Mutations in a minibinder against a dual specificity phosphatase

The starting design was an 86-residue minibinder modelled with two helices lying against its target, the catalytic domain of a dual specificity phosphatase from Acidobacteriaceae. All structures were computed, and calculation, not experiment, decided whether a mutation strengthened, weakened or maintained binding.

Target sequence: MIQVYPNLFVGSQDDYEMGRNEFGSWLVIQACKEPYHRQALGYTGRAVSKDHPEYLIAKRDNRLILNLVDAADPAYIPDEIMDTAISEIHAALARGQQVFVHCNQGHSRSPAIAMLYMGTHTDVLPLSFEDARVTFSGIYPPFAPAGGTSGFLRRRWLLLR

Starting design: MKSPSEIEFELLMQIAAPLFKRKLFLIRLIKKASSGGSSESSRKLIPPLEAAAEIAVSMLRAVRKRMNKLDNEDDDDDDDDYDYDQ

Folding the sequences together gives this model.
């Protein structure tokens, strides 16, 4: 896992499972439907009903668990998931808590959330999306966003002041 | 009543979980064998452990790539309504 901002770390499912006993006091954001969201809700099929109250987001102890797949199309990334994630990061960092955001491979979903946080709640990234992507890739070399996460970030950068 | 894509996803999920556990197990063994206190016989196991780990990584990547494609297509199936733009 790699530190991208004070008290903010990004990585993979491997990073989480290898260090699992060390995250007890942290906020952990699990930006992957498989396996953690499925396990939290206890369903066995491919997907849970859209009517389930935790369909998008489940909270379990120190884990914020997101129903997020690595989508090819940004239209399939819910704003509620991304906005909740960066709001929880902001609140946790404000209280001096360490935050770990991970997905399965650590290439797309989890670094995209961290980049969105840094663009939305800090001034450390450029206002140009292309420059911000280059700057963030320098901070987090494994960054390789899929079309959905890349397109979502580009749209959100247009909304920055 | 499950669609072919739902059946495939569930089978892939059943494959992915044990592959991930095997990958983590192999990584832990490699770390243990690489430690400063490890024996020479333990260190001789590193190359075959790395080869096995690379196979698990490759298989898991392929399985997860297919699962992700299916999850993207299922959203498209919900949007494939014949009358939503007509």
């Amino acid at each position: 896992m790699i530190q991208v901002y004070p008290n903010l770390f990004v990585g993979s499912q491997d990073d989480y499972e290898m260090g699992r006993n060390e995250f007890g006091s942290w906020l952990v954001i699990q930006a992957c439907k498989e396996p953690y969201h499925r396990q939290a809700l206890g369903y066995t099929g491919r997907a849970v009903s859209k009517d389930h109250p935790e369909y998008l987001i489940a909270k379990r102890d120190n884990r914020l668990i997101l129903n997020l797949v690595d989508a090819a199309d940004p239209a399939y990334i819910p704003d509620e998931i991304m906005d909740t994630a960066i709001s929880e990061i902001h609140a946790a960092l404000a209280r001096g808590q360490q935050v770990f955001v991970h997905c399965n491979q650590g290439h797309s979903r989890s670094p995209a959330i961290a980049m969105l946080y840094m663009g939305t709640h800090t001034d450390v990234l450029p206002l140009s999306f292309e420059d911000a992507r280059v700057t963030f890739s320098g901070i987090y070399p494994p960054f390789a966003p899929a079309g959905g996460t890349s397109g979502f970030l580009r749209r959100r950068w247009l909304l920055l002041r | 009543m499950k669609s072919p894509s739902e059946i495939e996803f569930e089978l892939l999920m059943q494959i992915a979980a044990p592959l991930f556990k095997r990958k983590l197990f192999l990584i832990r063994l490699i770390k243990k064998a690489s430690s400063g206190g490890s024996s020479e016989s333990s260190r001789k196991l590193i190359p075959p452990l790395e080869a096995a780990a690379e196979i698990a990584v490759s298989m898991l990547r392929a399985v997860r790539k297919r699962m992700n494609k299916l999850d993207n297509e299922d959203d498209d199936d919900d949007d494939d309504d014949y009358d939503y733009d007509q």

Early in the binder's first helix, E6, F9, E10 and M13 lay against target residues E34, R38, G45 and R46. Further along, F20, K23, L24, I27, R28 and K31 faced a target helix bearing Q13, D14, E17 and M18. From the second helix, R64 hydrogen-bonded to target Q13, while N68, D71 and N72 followed the target loop from V69 to A72, with D71 also reaching K33 and R46. Each trial mutated the binder and was compared with the current lead, initially the starting design.

Trial 1. N68→T altered a second-helix asparagine that rested against target D70 and hydrogen-bonded to its backbone. In our computational screen, the mutation was predicted to weaken binding greatly, and it was discarded. The variant could not be placed reliably on the target. Threonine is shorter and branches close to the backbone, so it may have fitted poorly against the loop or disturbed the helix.

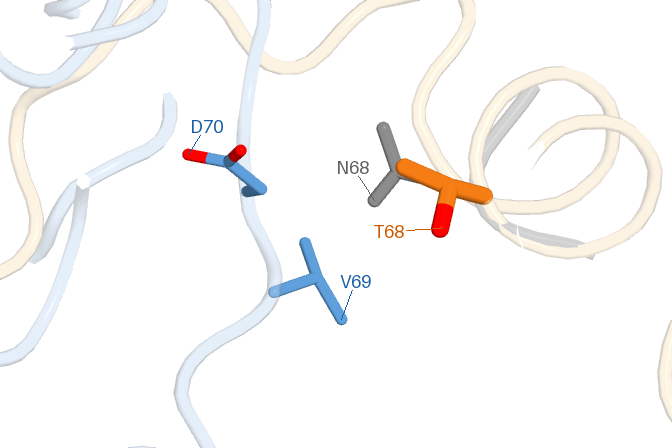
N68→T laid onto the lead's pose near target V69 and D70, with the old side chain in gray, the new one in orange and target residues in blue. The close-ups each come from a single predicted structure, whose polar contacts are dashed; the text goes by what most predictions agree on, which may be fewer bonds.

Trial 2. D71→E lengthened a second-helix aspartate that formed salt bridges with target K33 and R46 and touched V69. The predicted interaction with the target suffered severely, and D71 was retained. No dependable binding geometry emerged. Since the charge was conserved, the result suggested that the acid had to sit at a particular distance from the helix.

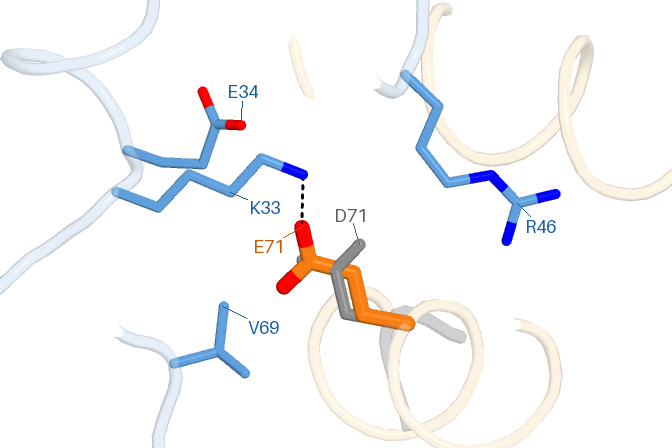
D71→E with target K33, E34, R46 and V69.

Trial 3. N72→M replaced a second-helix residue that contacted target A71 and hydrogen-bonded to the backbone of target A72. The mutation likely made the binder neither tighter nor looser, and the current lead stood. Methionine kept the A71 contact without the hydrogen bond, while binder N68 exchanged its interactions with target D70 for contact with V69. A flexible nonpolar chain apparently compensated for the lost polar contacts.

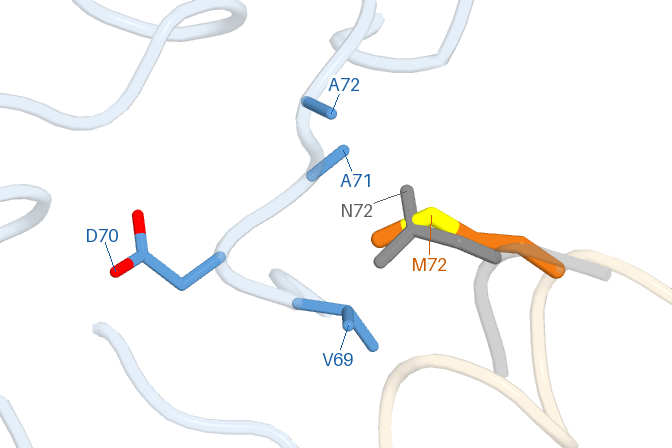
N72→M beside the target loop from V69 to A72.

Trial 4. F9→W enlarged a first-helix aromatic residue that lay against target E34 and R46. Against the current lead, predicted binding was much weaker, and the mutation was dropped. The position of the variant on the target was uncertain. The space beside these long side chains may have suited a phenyl ring but not the broader indole.

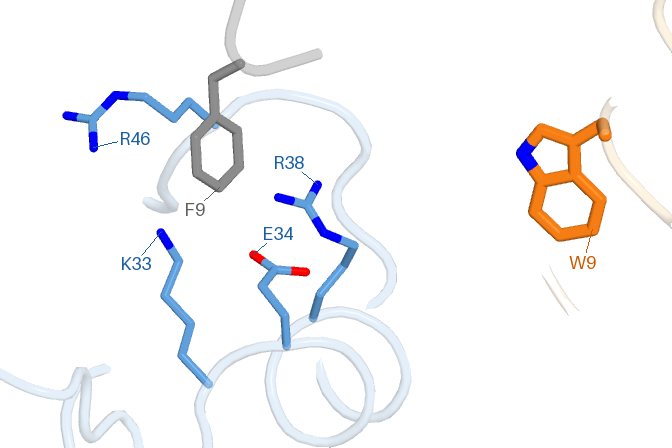
F9→W superimposed on the lead's pose, with target K33, E34, R38 and R46.

Trial 5. L24→F changed a first-helix leucine nestled among target D14, E17 and M18. The screen predicted a large loss of binding, so leucine stayed. The modelling did not settle on a trustworthy complex. Phenylalanine preserved hydrophobicity, which suggested that the size and shape of the side chain also mattered here.

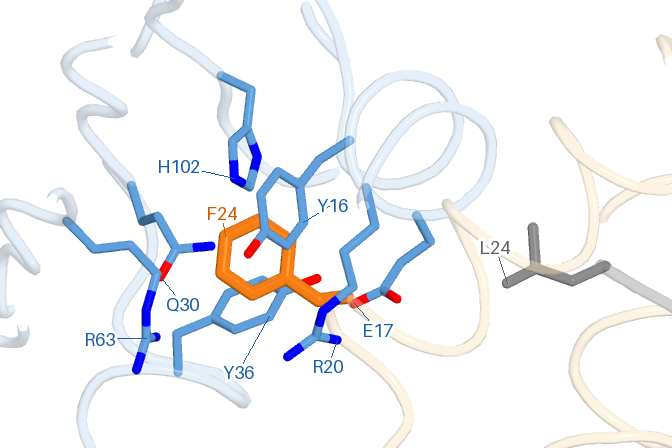
L24→F overlaid on the lead's pose, with target residues including Y16, E17, R20 and Y36.

Trial 6. D76→Q removed a charge from a second-helix position that had no persistent contact with the target. The predicted interaction was essentially unaffected, and the mutation was not adopted. Glutamine made no lasting contact either, consistent with a position that lay outside the interface in this design.

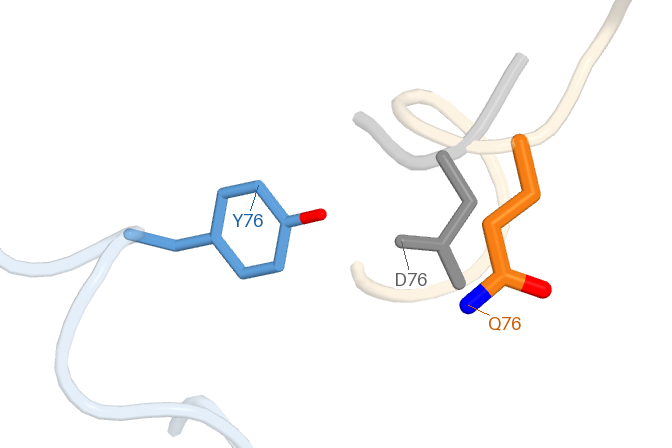
Binder mutation D76→Q, shown with target Y76.

Trial 7. E10→Q neutralized a first-helix glutamate that rested on target G45. This likely made the binder far looser than the current lead, and E10 was kept. The variant had no well-defined placement. The G45 contact alone did not explain so large an effect from a residue of similar size, although the negative charge may have been useful near target R46.

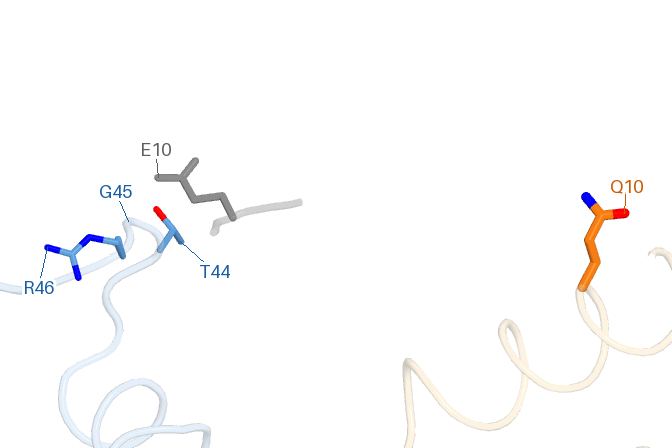
E10→Q laid onto the lead's pose beside target T44, G45 and R46.

Trial 8. D75→E extended a second-helix aspartate that did not consistently reach the target. Predicted binding was about equivalent to that of the current lead, which remained in place. Glutamate reached target Y76, but this peripheral contact seemed to add little.

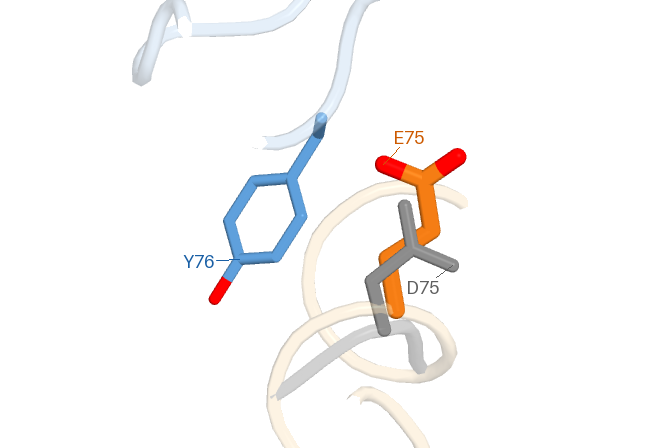
D75→E with target Y76.

Trial 9. D75→R reversed the charge at the same unengaged position. The mutation was predicted to strengthen binding, and the variant became the current lead. Arginine hydrogen-bonded to target N67 and lay against V69, while binder D76 came into contact with target Y76. Its length and hydrogen-bond donors probably let it use a surface that neither aspartate nor glutamate had engaged.

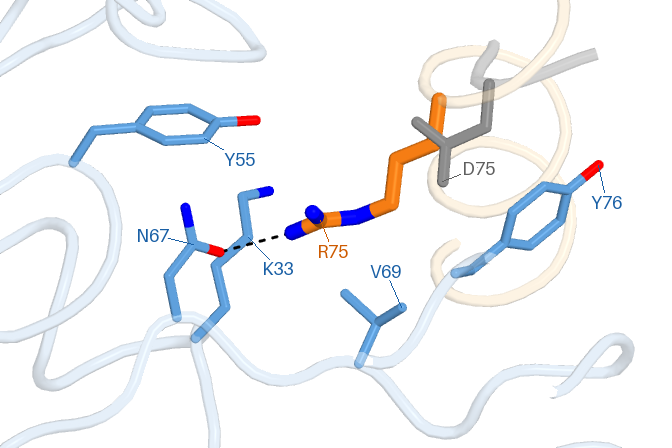
D75→R with target K33, Y55, N67, V69 and Y76.

Trial 10. N72→F replaced an asparagine that, in the current lead, touched target A71 and hydrogen-bonded to the backbone at target D70 and A72. The modelled interaction suffered, and the mutation was rejected. The ring contacted target A71 and Y76 but could not supply the hydrogen bonds, and binder N68 no longer rested against D70. New contacts from binder K23 to target D14 and from binder R64 to target N104 did not make up the difference. Because methionine had been tolerated, albeit in an earlier lead, the rigid bulk of the ring may have mattered as much as the lost polarity.

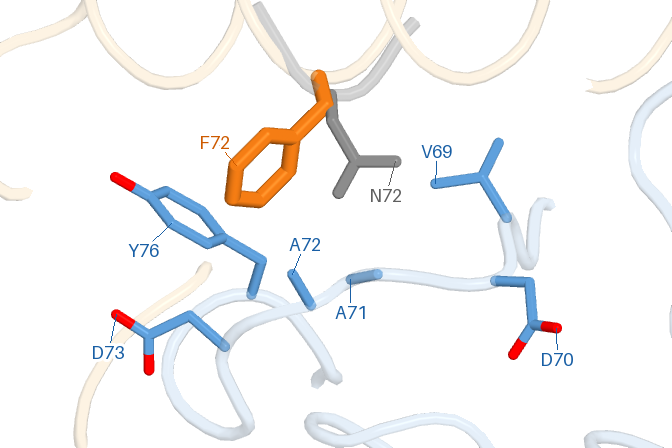
N72→F with the target loop from V69 to D73 and target Y76.

Trial 11. D74→E lengthened a second-helix aspartate that lay against target R46 and formed a salt bridge with it. The variant was expected to bind about as tightly as the current lead and was not carried forward. Glutamate preserved both the packing and the salt bridge. Unlike position 71, this site appeared to have room for either acid.

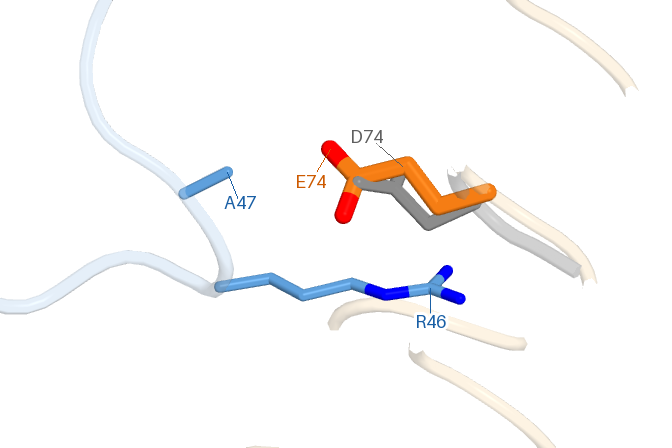
D74→E with target R46 and A47.

Trial 12. M67→R introduced a positive charge at a second-helix methionine that only grazed target E34. Predicted binding was far weaker than for the current lead, and methionine was retained. No reliable complex was obtained, and the faint original contact did not account for this. Arginine could in principle have paired with E34, but repulsion from target R46 or disruption of the binder's own packing may have prevailed.

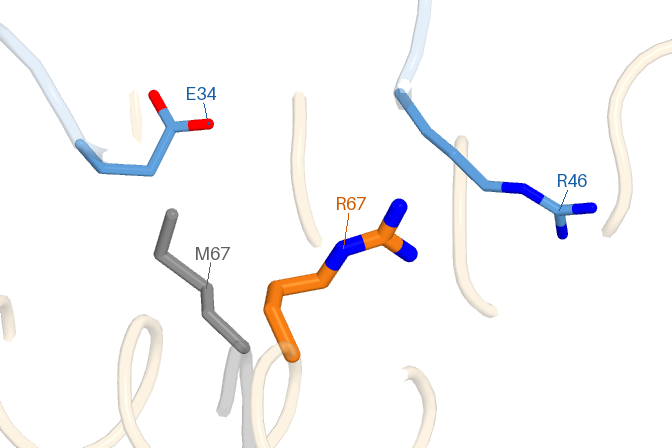
M67→R superimposed on the lead's pose, with target E34 and R46.

Trial 13. L24→D put a short acid in place of the leucine that contacted target D14, E17 and M18. The screen predicted a sharp fall in binding, and the current lead was unchanged. The variant could not be positioned with any certainty. Aspartate probably gave up the nonpolar contact with M18 while bringing negative charge close to the target's own acids.

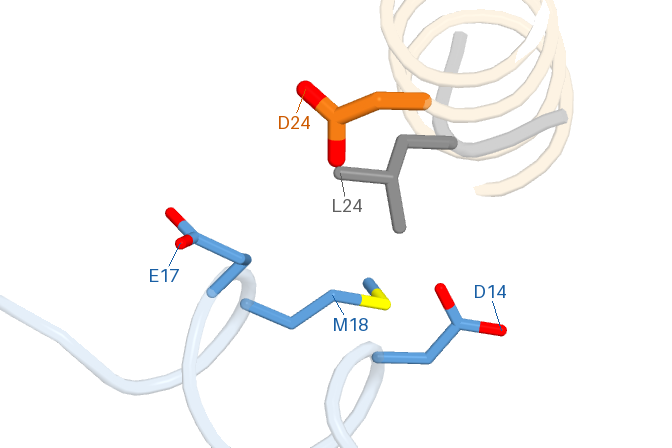
L24→D with target D14, E17 and M18.

Trial 14. E6→D shortened a first-helix glutamate that, in the current lead, only brushed target R46. The predicted interaction benefited greatly, and this variant, which also carried R75, became the current lead. Aspartate settled against R46 and formed a salt bridge with it. Binder E10 regained contact with target G45 and hydrogen-bonded to the R46 backbone, while binder D74 lost its salt bridge to R46. The shorter acid seemed better placed to engage the arginine and to seat this end of the helix on the target loop.

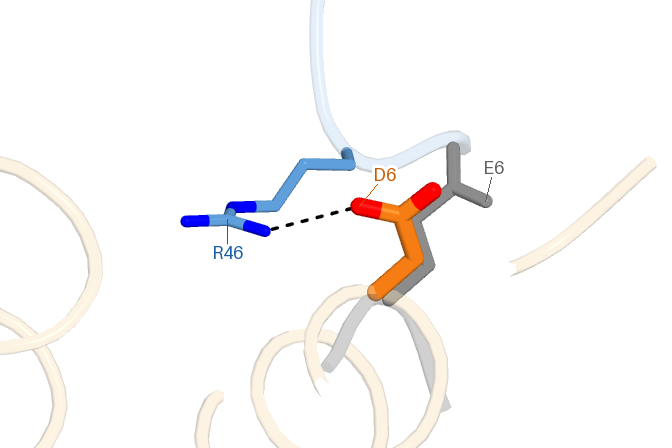
E6→D with target R46.

Trial 15. L24→R placed a long basic side chain at the leucine facing target D14, E17 and M18. The mutation likely made the binder much looser, and it was set aside. Arginine touched E17 and hydrogen-bonded to its backbone, but the D14 and M18 contacts disappeared. Binder R28 also lost its hydrogen bond to the E17 backbone and its contact with M18. Complementary charge apparently could not replace the fit of leucine, and the new arginine may have displaced R28.

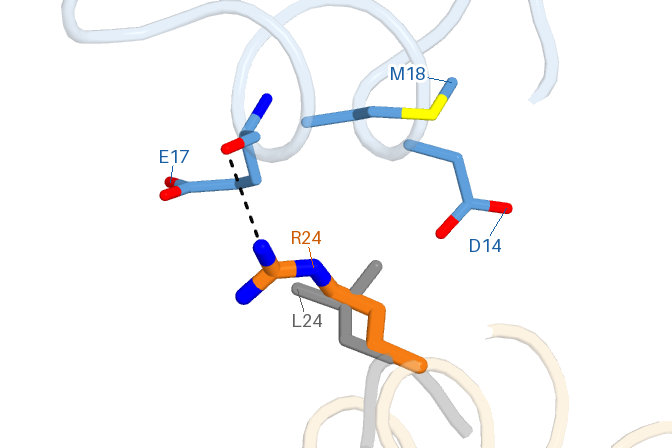
L24→R with target D14, E17 and M18.

Trial 16. N68→R exchanged the asparagine bonded to the backbone of target D70 for a longer, positive residue. Against the current lead, predicted binding was much weaker, so N68 stayed. Arginine scarcely reached D70. Binder N72 lost its hydrogen bond to D70 and its contact with target A71, and binder D6 no longer lay against target R46, although binder S5 gained a hydrogen bond to R46. Together with the threonine result, this suggested that the size and shape of asparagine helped seat the second helix on the loop.

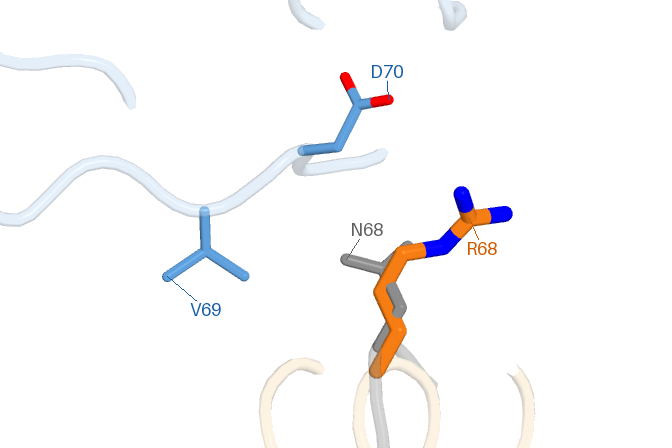
N68→R with target V69 and D70.

Trial 17. L24→D was tested again, now in the lead carrying D6, where leucine still contacted target D14, E17 and M18. The mutation was predicted to weaken binding, though less severely than before, and was not kept. Aspartate made only marginal contact with E17 and M18. Hydrogen bonds appeared from binder S5 to target R46 and from binder R75 to target Y55. The improved anchoring at R46 may have cushioned the loss, but a short acid still seemed a poor match for this patch.

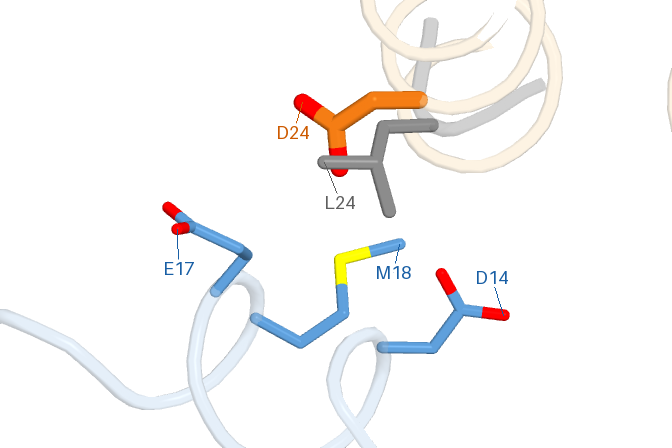
L24→D in the D6-containing design, with target D14, E17 and M18.

The best design overall came from trial 14 and combined D75→R with E6→D. It was predicted to bind far more strongly than the starting design, and its interface was modelled with confidence.

Final design: MKSPSDIEFELLMQIAAPLFKRKLFLIRLIKKASSGGSSESSRKLIPPLEAAAEIAVSMLRAVRKRMNKLDNEDRDDDDDDYDYDQ

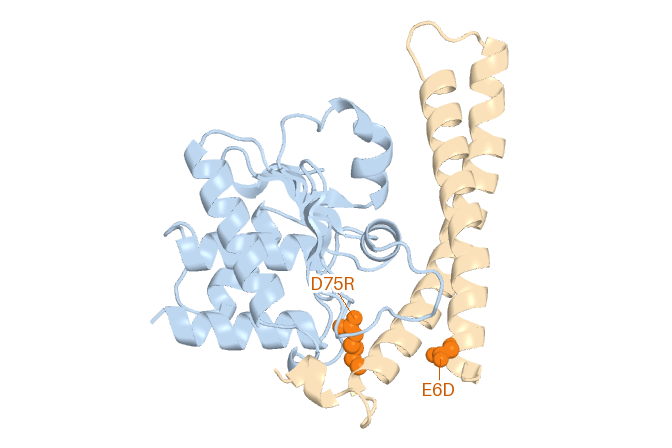
The final complex, with the target in pale blue, the binder in pale orange and the side chains that differ from the start as orange spheres.

Around target R46, the predictions favored a short acid at binder position 6, phenylalanine over tryptophan at 9, and glutamate over glutamine at 10. Either acid served at 74, whereas position 71, which paired with target K33 in the final model, called for aspartate. On the target helix bearing D14, E17 and M18, leucine at binder position 24 was preferred to aromatic, acidic and basic replacements. Binder F20, K23, I27, R28 and R64 also contacted that helix, but they were not varied.

Along the target loop from N67 to A72, the predictions favored asparagine at binder position 68, asparagine or methionine at 72, and arginine at 75 to reach target N67 and V69. They argued against larger aromatic side chains at binder positions 9, 24 and 72, threonine at 68, and arginine at 24, 67 or 68, even with a target acid nearby. Overall, the modelled interface favored side chains of the right length and shape, with charge helping only where it was well placed.